# Side-chain swaps in a nanobody against PqqD

An aspartate on a helix stood out in the site on PqqD, the pyrroloquinoline quinone biosynthesis peptide chaperone of Pseudomonadota, because every binding loop of the starting nanobody reached it. All structures and outcomes here were computed, not measured.

Target sequence: MSAAPSLAPQVRLRHDAARGQWVLLAPERVVVLDEVAHAILSRLDGRTTIDGIAAALAREYEAPPAEIAADVREALEDLHRKGLVRL

Starting nanobody, numbered sequentially: EVQLVESGGGVVQPGGSLRLSCAASGFAFSLHTFYWYRQAAGIERELIAAIDRDGNTGYVDSVKGRFTISRDNSENTMYLQMNSLRAEDTGLYYCARANLLFIVGPGDVDGFLSWGQGTLVTVSS

Predicted starting complex, target first:
């Protein structure tokens, strides 16, 4: 499992300074992100594996890397089905 | 594998109390928002309580002041303490977990939640 996910080409990550929040911008929607969602999505550079993302989150949050990797895969597969992430 | 297992349901008289548990495994419990839903016969599932990863809670008006949602991250378990139970509280109670990218909202439930099997609560005289 060496997938290195990236945002779809039409999707952007943007900081909305007026509201103090991060958003994911897509052609037909804006998704407001919490801290963990932003931490995951900001690492989607097409070169960092899901395991690499999980290791970074494990340092920042108190959770085992294997459980975080499963969580990240589930969430990114959901966004992939919605056309927002390339796996 | 992701598992959510509810327990603690049963038969209780009006005015009584029950404590429901939701034991979780297979995911990073401390990072997720959790919900309790209930479903009475012939009615769609309704959200009744939520707790985010920082411990902030929310309730619908019909249970406010009677039910308390809580979490114990060291035990990977969420709870619902139900006091002053009424006949209209009868139903199947489900715990639910949002995935990590789900933006919390009371009406946005079906595409981003994992569910338990439910535990039955019957309030009858």

That aspartate, target D71, accepted hydrogen bonds from binder A28 and H32 in CDR1 and formed a salt bridge with R97 in CDR3, whereas CDR2 reached only the wider site, pairing R53 with target D34. Binder L100, L101 and I103 covered hydrophobic surface. Each trial modified the best design so far, the incumbent, and swaps were carried forward only where stated.

## Trial 1: R53L, N99Y

With R53L and N99Y applied, predicted binding was greatly reduced. Leucine could not keep the salt bridge to target D34, and tyrosine added bulk beside target A75. The variant could not be placed reliably, leaving either cause possible.

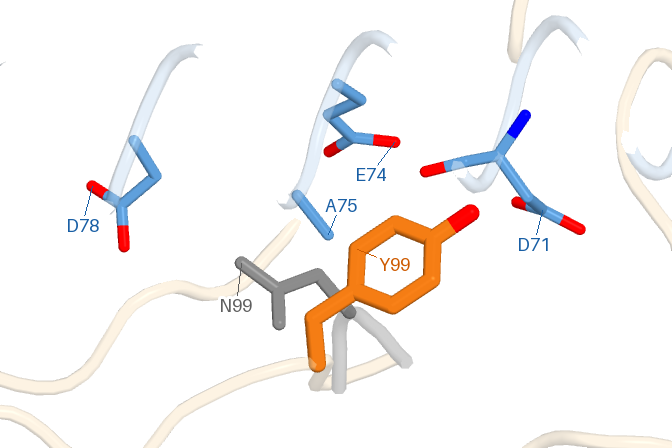
N99Y overlaid on the earlier pose, with the old side chain gray, the new one orange and target D71, E74, A75 and D78 blue. Dashes in these pictures mark polar contacts in a single prediction; the text goes by what most predictions agree on, which may be fewer bonds.

## Trial 2: H32D, R53K

The binder with H32D and R53K was expected to bind far less avidly than the incumbent. Its placement was uncertain, but turning a hydrogen-bond partner of target D71 into another acid plausibly caused repulsion.

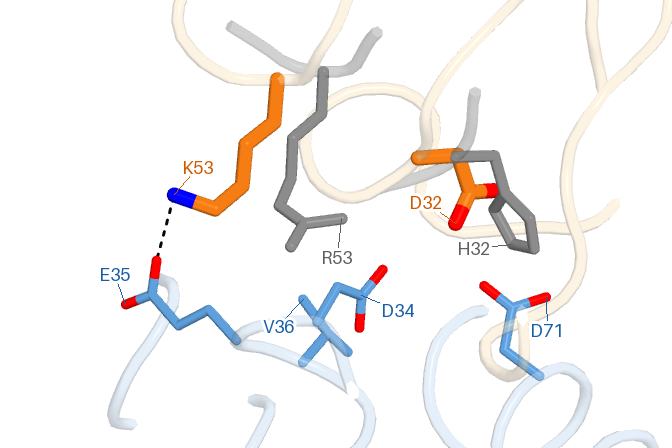
R53K and H32D with target D34, E35, V36 and D71.

## Trial 3: R53K, G111V, F112K

R53K, G111V and F112K rendered predicted binding neither stronger nor weaker. Lysine 53 moved the binder's salt bridge from target D34 to E35. In CDR3, V111 made no lasting contact, while K112 stayed against target D78 but approached the like-charged R81.

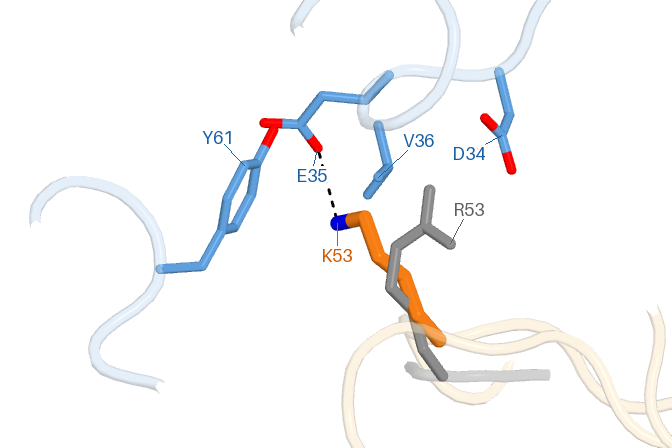
R53K with target D34, E35, V36 and Y61.

## Trial 4: F27W, L100I

For F27W and L100I, computed binding was much lower. Binder F27 had only grazed the target, whereas L100 had rested against target V36, I40 and D71. The larger ring or altered branching may have fitted poorly, but no dependable structure emerged.

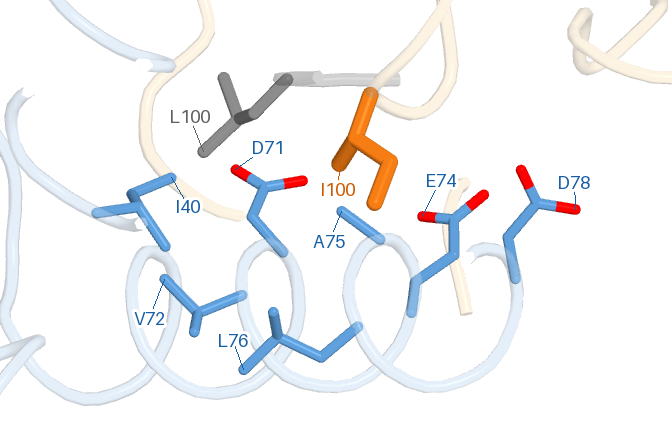
L100I overlaid on the earlier pose, near target I40, D71 and A75.

## Trial 5: L31D, R53L, N99I

Modelling indicated that L31D, R53L and N99I greatly weakened the interface. The swaps put charge where leucine had met target Y61 and I68, removed the partner of target D34, and altered the side chain beside target A75. The new contacts remained unresolved.

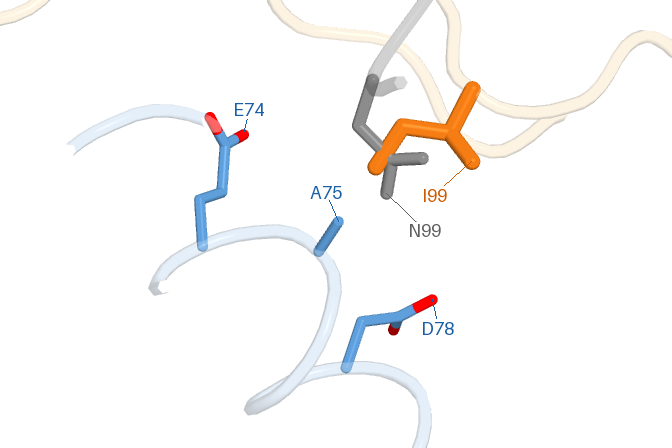
N99I overlaid on the earlier pose, near target E74, A75 and D78.

## Trial 6: R53K, L100F, F112Y

R53K, L100F and F112Y were flagged as probably indistinguishable from the incumbent in predicted binding. Binder K53 paired with target E35, F100 added target A37 to leucine's contacts, and Y112 hydrogen-bonded to target D78. Charge and hydrophobic character were broadly conserved.

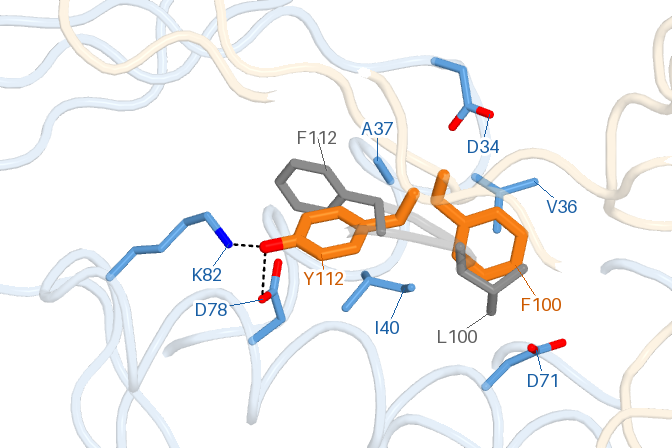
L100F and F112Y with target V36, A37, I40, D71, D78 and K82.

## Trial 7: L31W, L100V, I103F

With L31W, L100V and I103F applied, predicted binding was reduced. Each swap resized a hydrophobic contact, including that of binder I103 with target V31 and L33. Without a trustworthy pose, the cause stayed unclear.

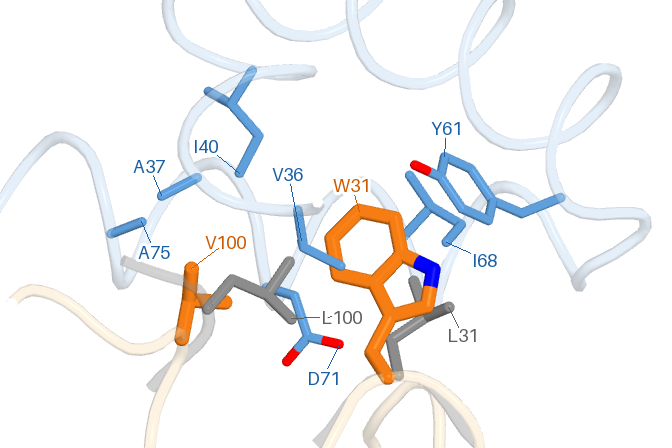
L31W and L100V with target V36, I40, Y61 and I68.

## Trial 8: L101Y, F102Y, G105I

The binder with L101Y, F102Y and G105I was expected to bind far more avidly, and it became the incumbent. Binder L101 had lain among target A37, I40, L41, A75 and L79. Tyrosine kept A75 and L79, reached V31 and L33, and hydrogen-bonded to D78, suiting a hydrophobic patch with an acidic rim.

Binder positions 102 and 105, previously unengaged, joined the interface: Y102 made a backbone hydrogen bond with target V32, and I105 leaned on target R29. The pose shifted, pairing the backbones of binder L100 and target D34, linking framework N76 to target E67, and moving binder R53 to target E35. Pairing along the target strand plausibly contributed, although no swap was isolated.

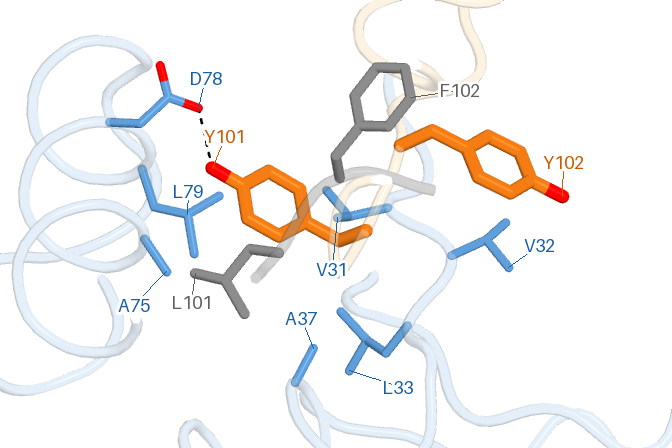
L101Y and F102Y with target V31, V32, L33, A75, D78 and L79.

## Trial 9: N56R, Y101F, V104I

N56R, Y101F and V104I rendered the binder much less potent in predicted binding. In CDR2, R56 found no stable partner. Lacking the hydroxyl, binder F101 lost the hydrogen bond to target D78, while I104 touched target V32 but lost the backbone bond to V30.

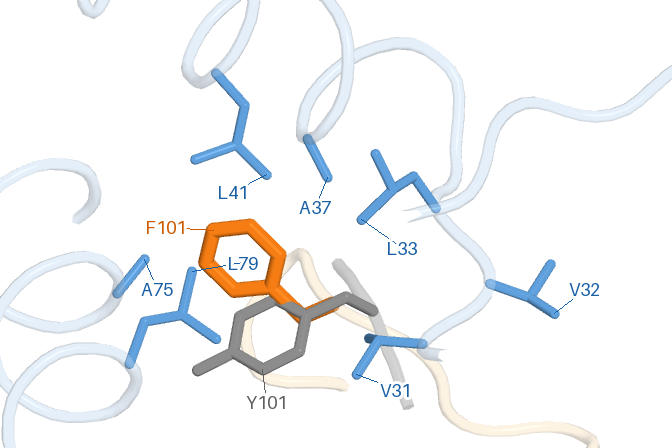
Y101F with target L33, A37, L41, A75 and L79.

## Trial 10: R53K, Y101F, D110E

For R53K, Y101F and D110E, computed binding was much lower. Binder K53 kept the bridge to target E35, and E110 was unengaged. Binder F101 again lost target D78, and the L100 backbone bond to target D34 disappeared, suggesting that the hydroxyl had helped position CDR3.

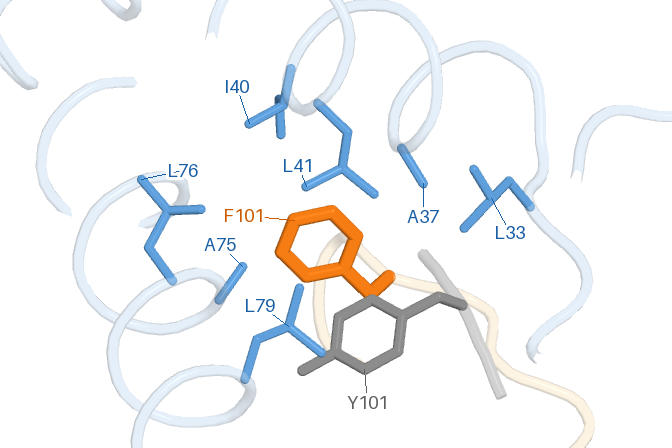
Y101F with target A37, I40, L41, A75 and L79.

## Trial 11: R53K, V104I

Modelling indicated that R53K and V104I weakened the interface. Binder K53 still paired with target E35, and I104 kept its backbone bond to target V30 while gaining V32. These contacts did not explain the decline.

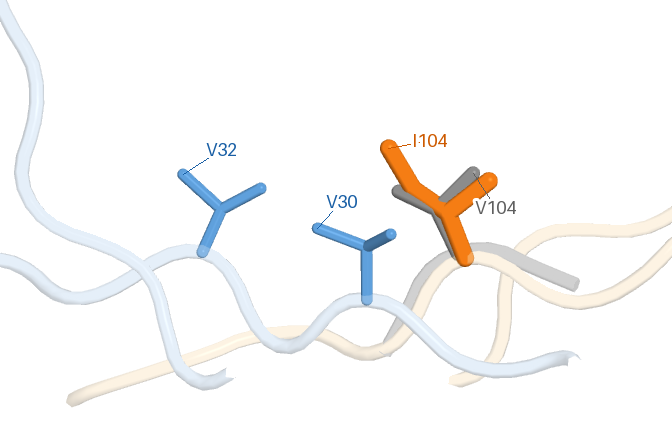
V104I with target V30 and V32.

## Trial 12: G26S, S30Y, I103L

G26S, S30Y and I103L were predicted to give much looser binding than the incumbent. Binder S26 hydrogen-bonded to target E74, and Y30 met target A63, P64 and E67. However, binder L103 lost target V31 and K82, and binder A28 left the target helix, losses that perhaps outweighed the gains.

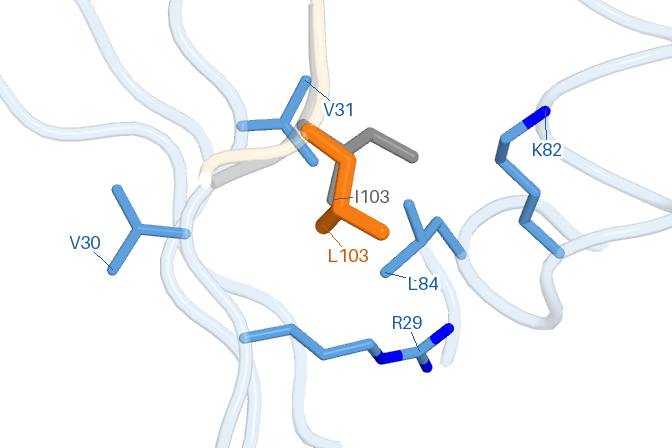
I103L with target R29, V31 and K82.

## Trial 13: A28V, F29S

With A28V and F29S applied, predicted binding was greatly reduced. Binder A28 had nestled against target E67 and I68 and bonded to D71, but valine only brushed E67. Binder S29 was unengaged, and H32 lost its bond to target D71, consistent with a displaced CDR1.

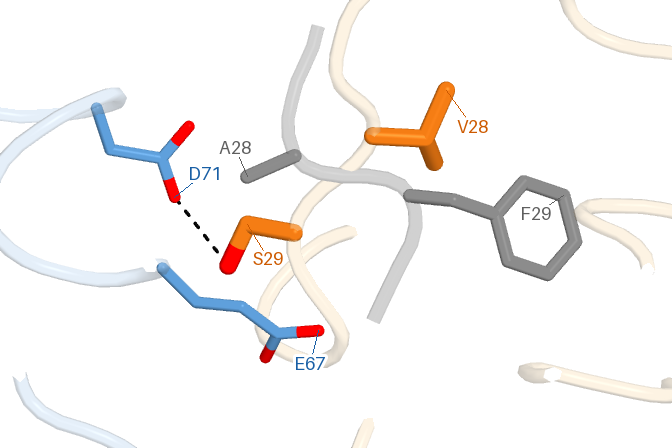
A28V and F29S near target E67 and D71, with the old binder overlaid on the new pose.

## Trial 14: V104I, P106D

The binder with V104I and P106D was expected to bind more avidly, and it became the incumbent. The larger I104 retained the backbone bond to target V30 and reached V32. Binder D106, like proline, merely skirted target E28. Because V104I had also appeared in losing variants, the added contact was an incomplete explanation.

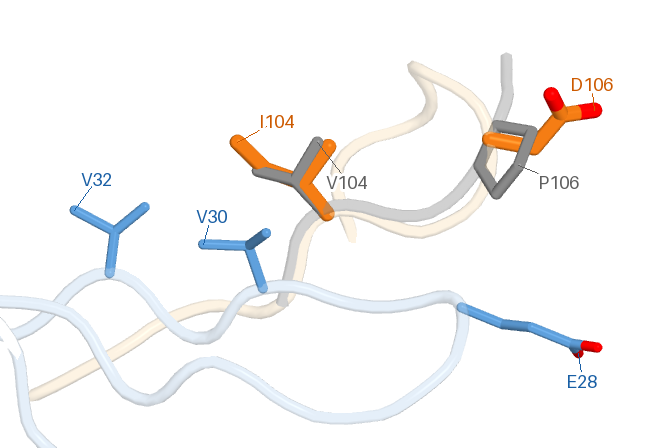
V104I and P106D with target E28, V30 and V32.

## Trial 15: F34M, N99G, D110E

F34M, N99G and D110E rendered predicted binding neither stronger nor weaker. These binder positions had little or no target contact before or after, which probably explained the tolerance.

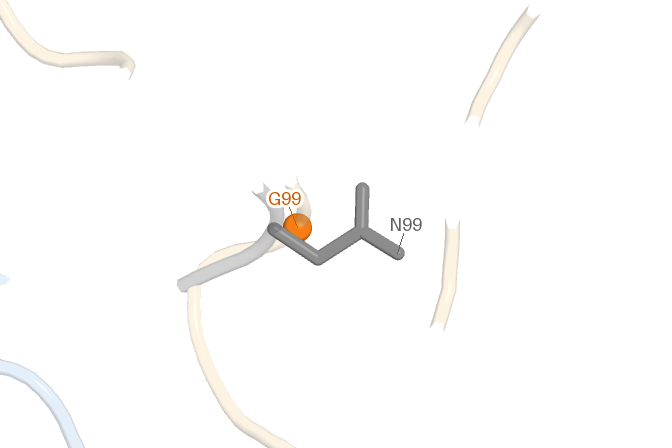
N99G, with no target residue close enough to be drawn.

## Trial 16: L31W, Y101L

For L31W and Y101L, computed binding was much lower. Binder W31 spread beyond target V36 and Y61 to I40, L57, I68 and D71, but L101 lost target A75 and the hydrogen bond to D78. This again implicated the missing tyrosine, although tryptophan may also have been too bulky.

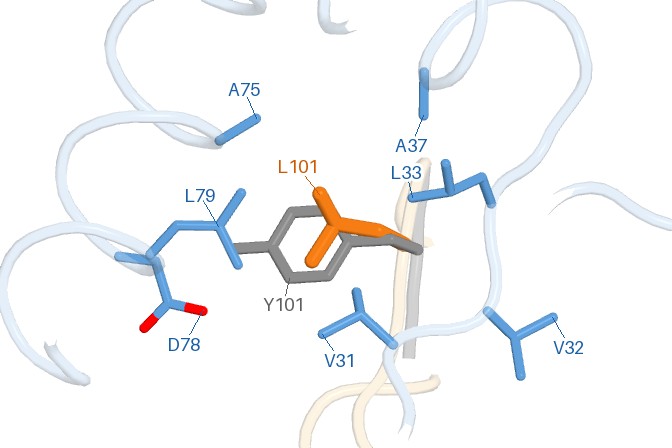
Y101L with target V31, L33, A75, D78 and L79.

## Trial 17: F27I, R53S, L100F

Modelling indicated that F27I, R53S and L100F greatly weakened the interface. Binder I27 met target D71, and F100 kept leucine's contacts. Serine gave up the salt bridge, which in this incumbent was back on target D34, and framework N76 lost target E67. Either loss may have mattered.

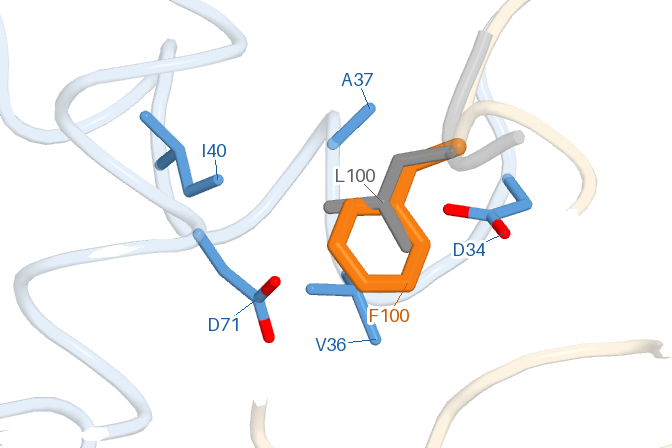
L100F with target D34, V36, A37, I40 and D71.

## Trial 18: Y102K, D106R

Y102K and D106R were flagged as probably looser than the incumbent in predicted binding. Binder K102 kept the backbone bond to target V32, and R106 gained a salt bridge to target E28, but I104 lost target V32. Poorer hydrophobic cover of the strand possibly outweighed the new charge pair.

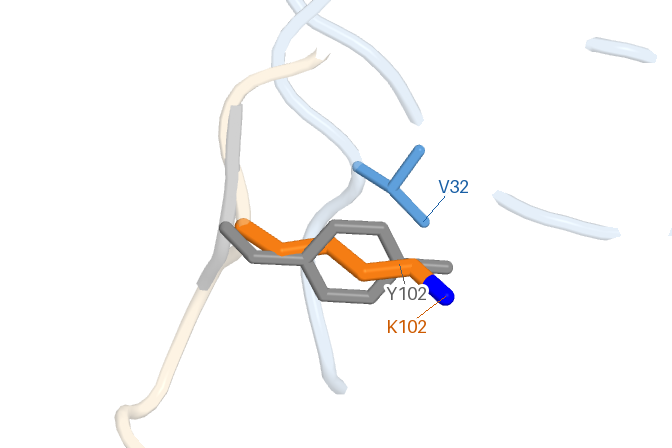
Y102K with target V32.

## Trial 19: H32Y, L100F

With H32Y and L100F applied, predicted binding was greatly reduced. Binder Y32 still hydrogen-bonded to target D71, but F100 lost that residue, and binder A28, L31 and N76 lost target I68, V36 and E67, respectively. L100F had been tolerated in the earlier pose of trial 6, so any crowding probably depended on its surroundings.

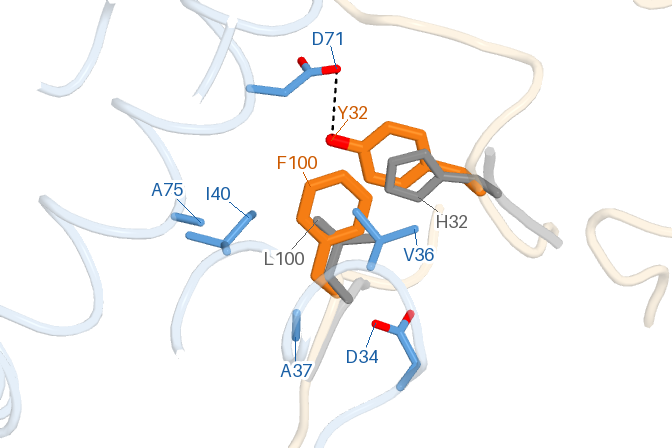
L100F and H32Y with target D34, V36, A37 and D71.

## The final design and what the target favored

The best design came from trial 14. It carried L101Y, F102Y, V104I, G105I and P106D, and was predicted to bind far better than the start.

Final sequence: EVQLVESGGGVVQPGGSLRLSCAASGFAFSLHTFYWYRQAAGIERELIAAIDRDGNTGYVDSVKGRFTISRDNSENTMYLQMNSLRAEDTGLYYCARANLYYIIIDGDVDGFLSWGQGTLVTVSS

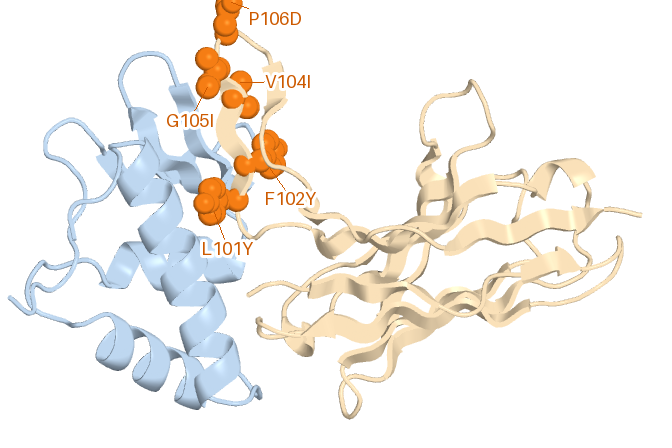
The final complex, with the target pale blue, the binder pale orange and side chains that differ from the start as orange spheres.

The predictions favored a CDR3 running along the target strand, with the backbones of binder L100, Y102 and I104 bonded to target D34, V32 and V30. The clearest side-chain preference was tyrosine at binder 101, combining hydrophobic contact with a hydrogen bond to target D78. Around it, the favored binder had leucine at 100, an aromatic ring at 102 and isoleucines at 103 and 104. The target's acids were met by positive charges at binder 53 and 97, hydrogen-bond donors at 32 and 76, and the backbone of a small residue at 28.

The predictions disfavored designs that replaced binder Y101, neutralized position 53, put acids at 31 or 32, or enlarged 28, 31 or 32. New contacts often failed to compensate for disturbing established ones. Because swaps always came in groups, each of these preferences remained an inference.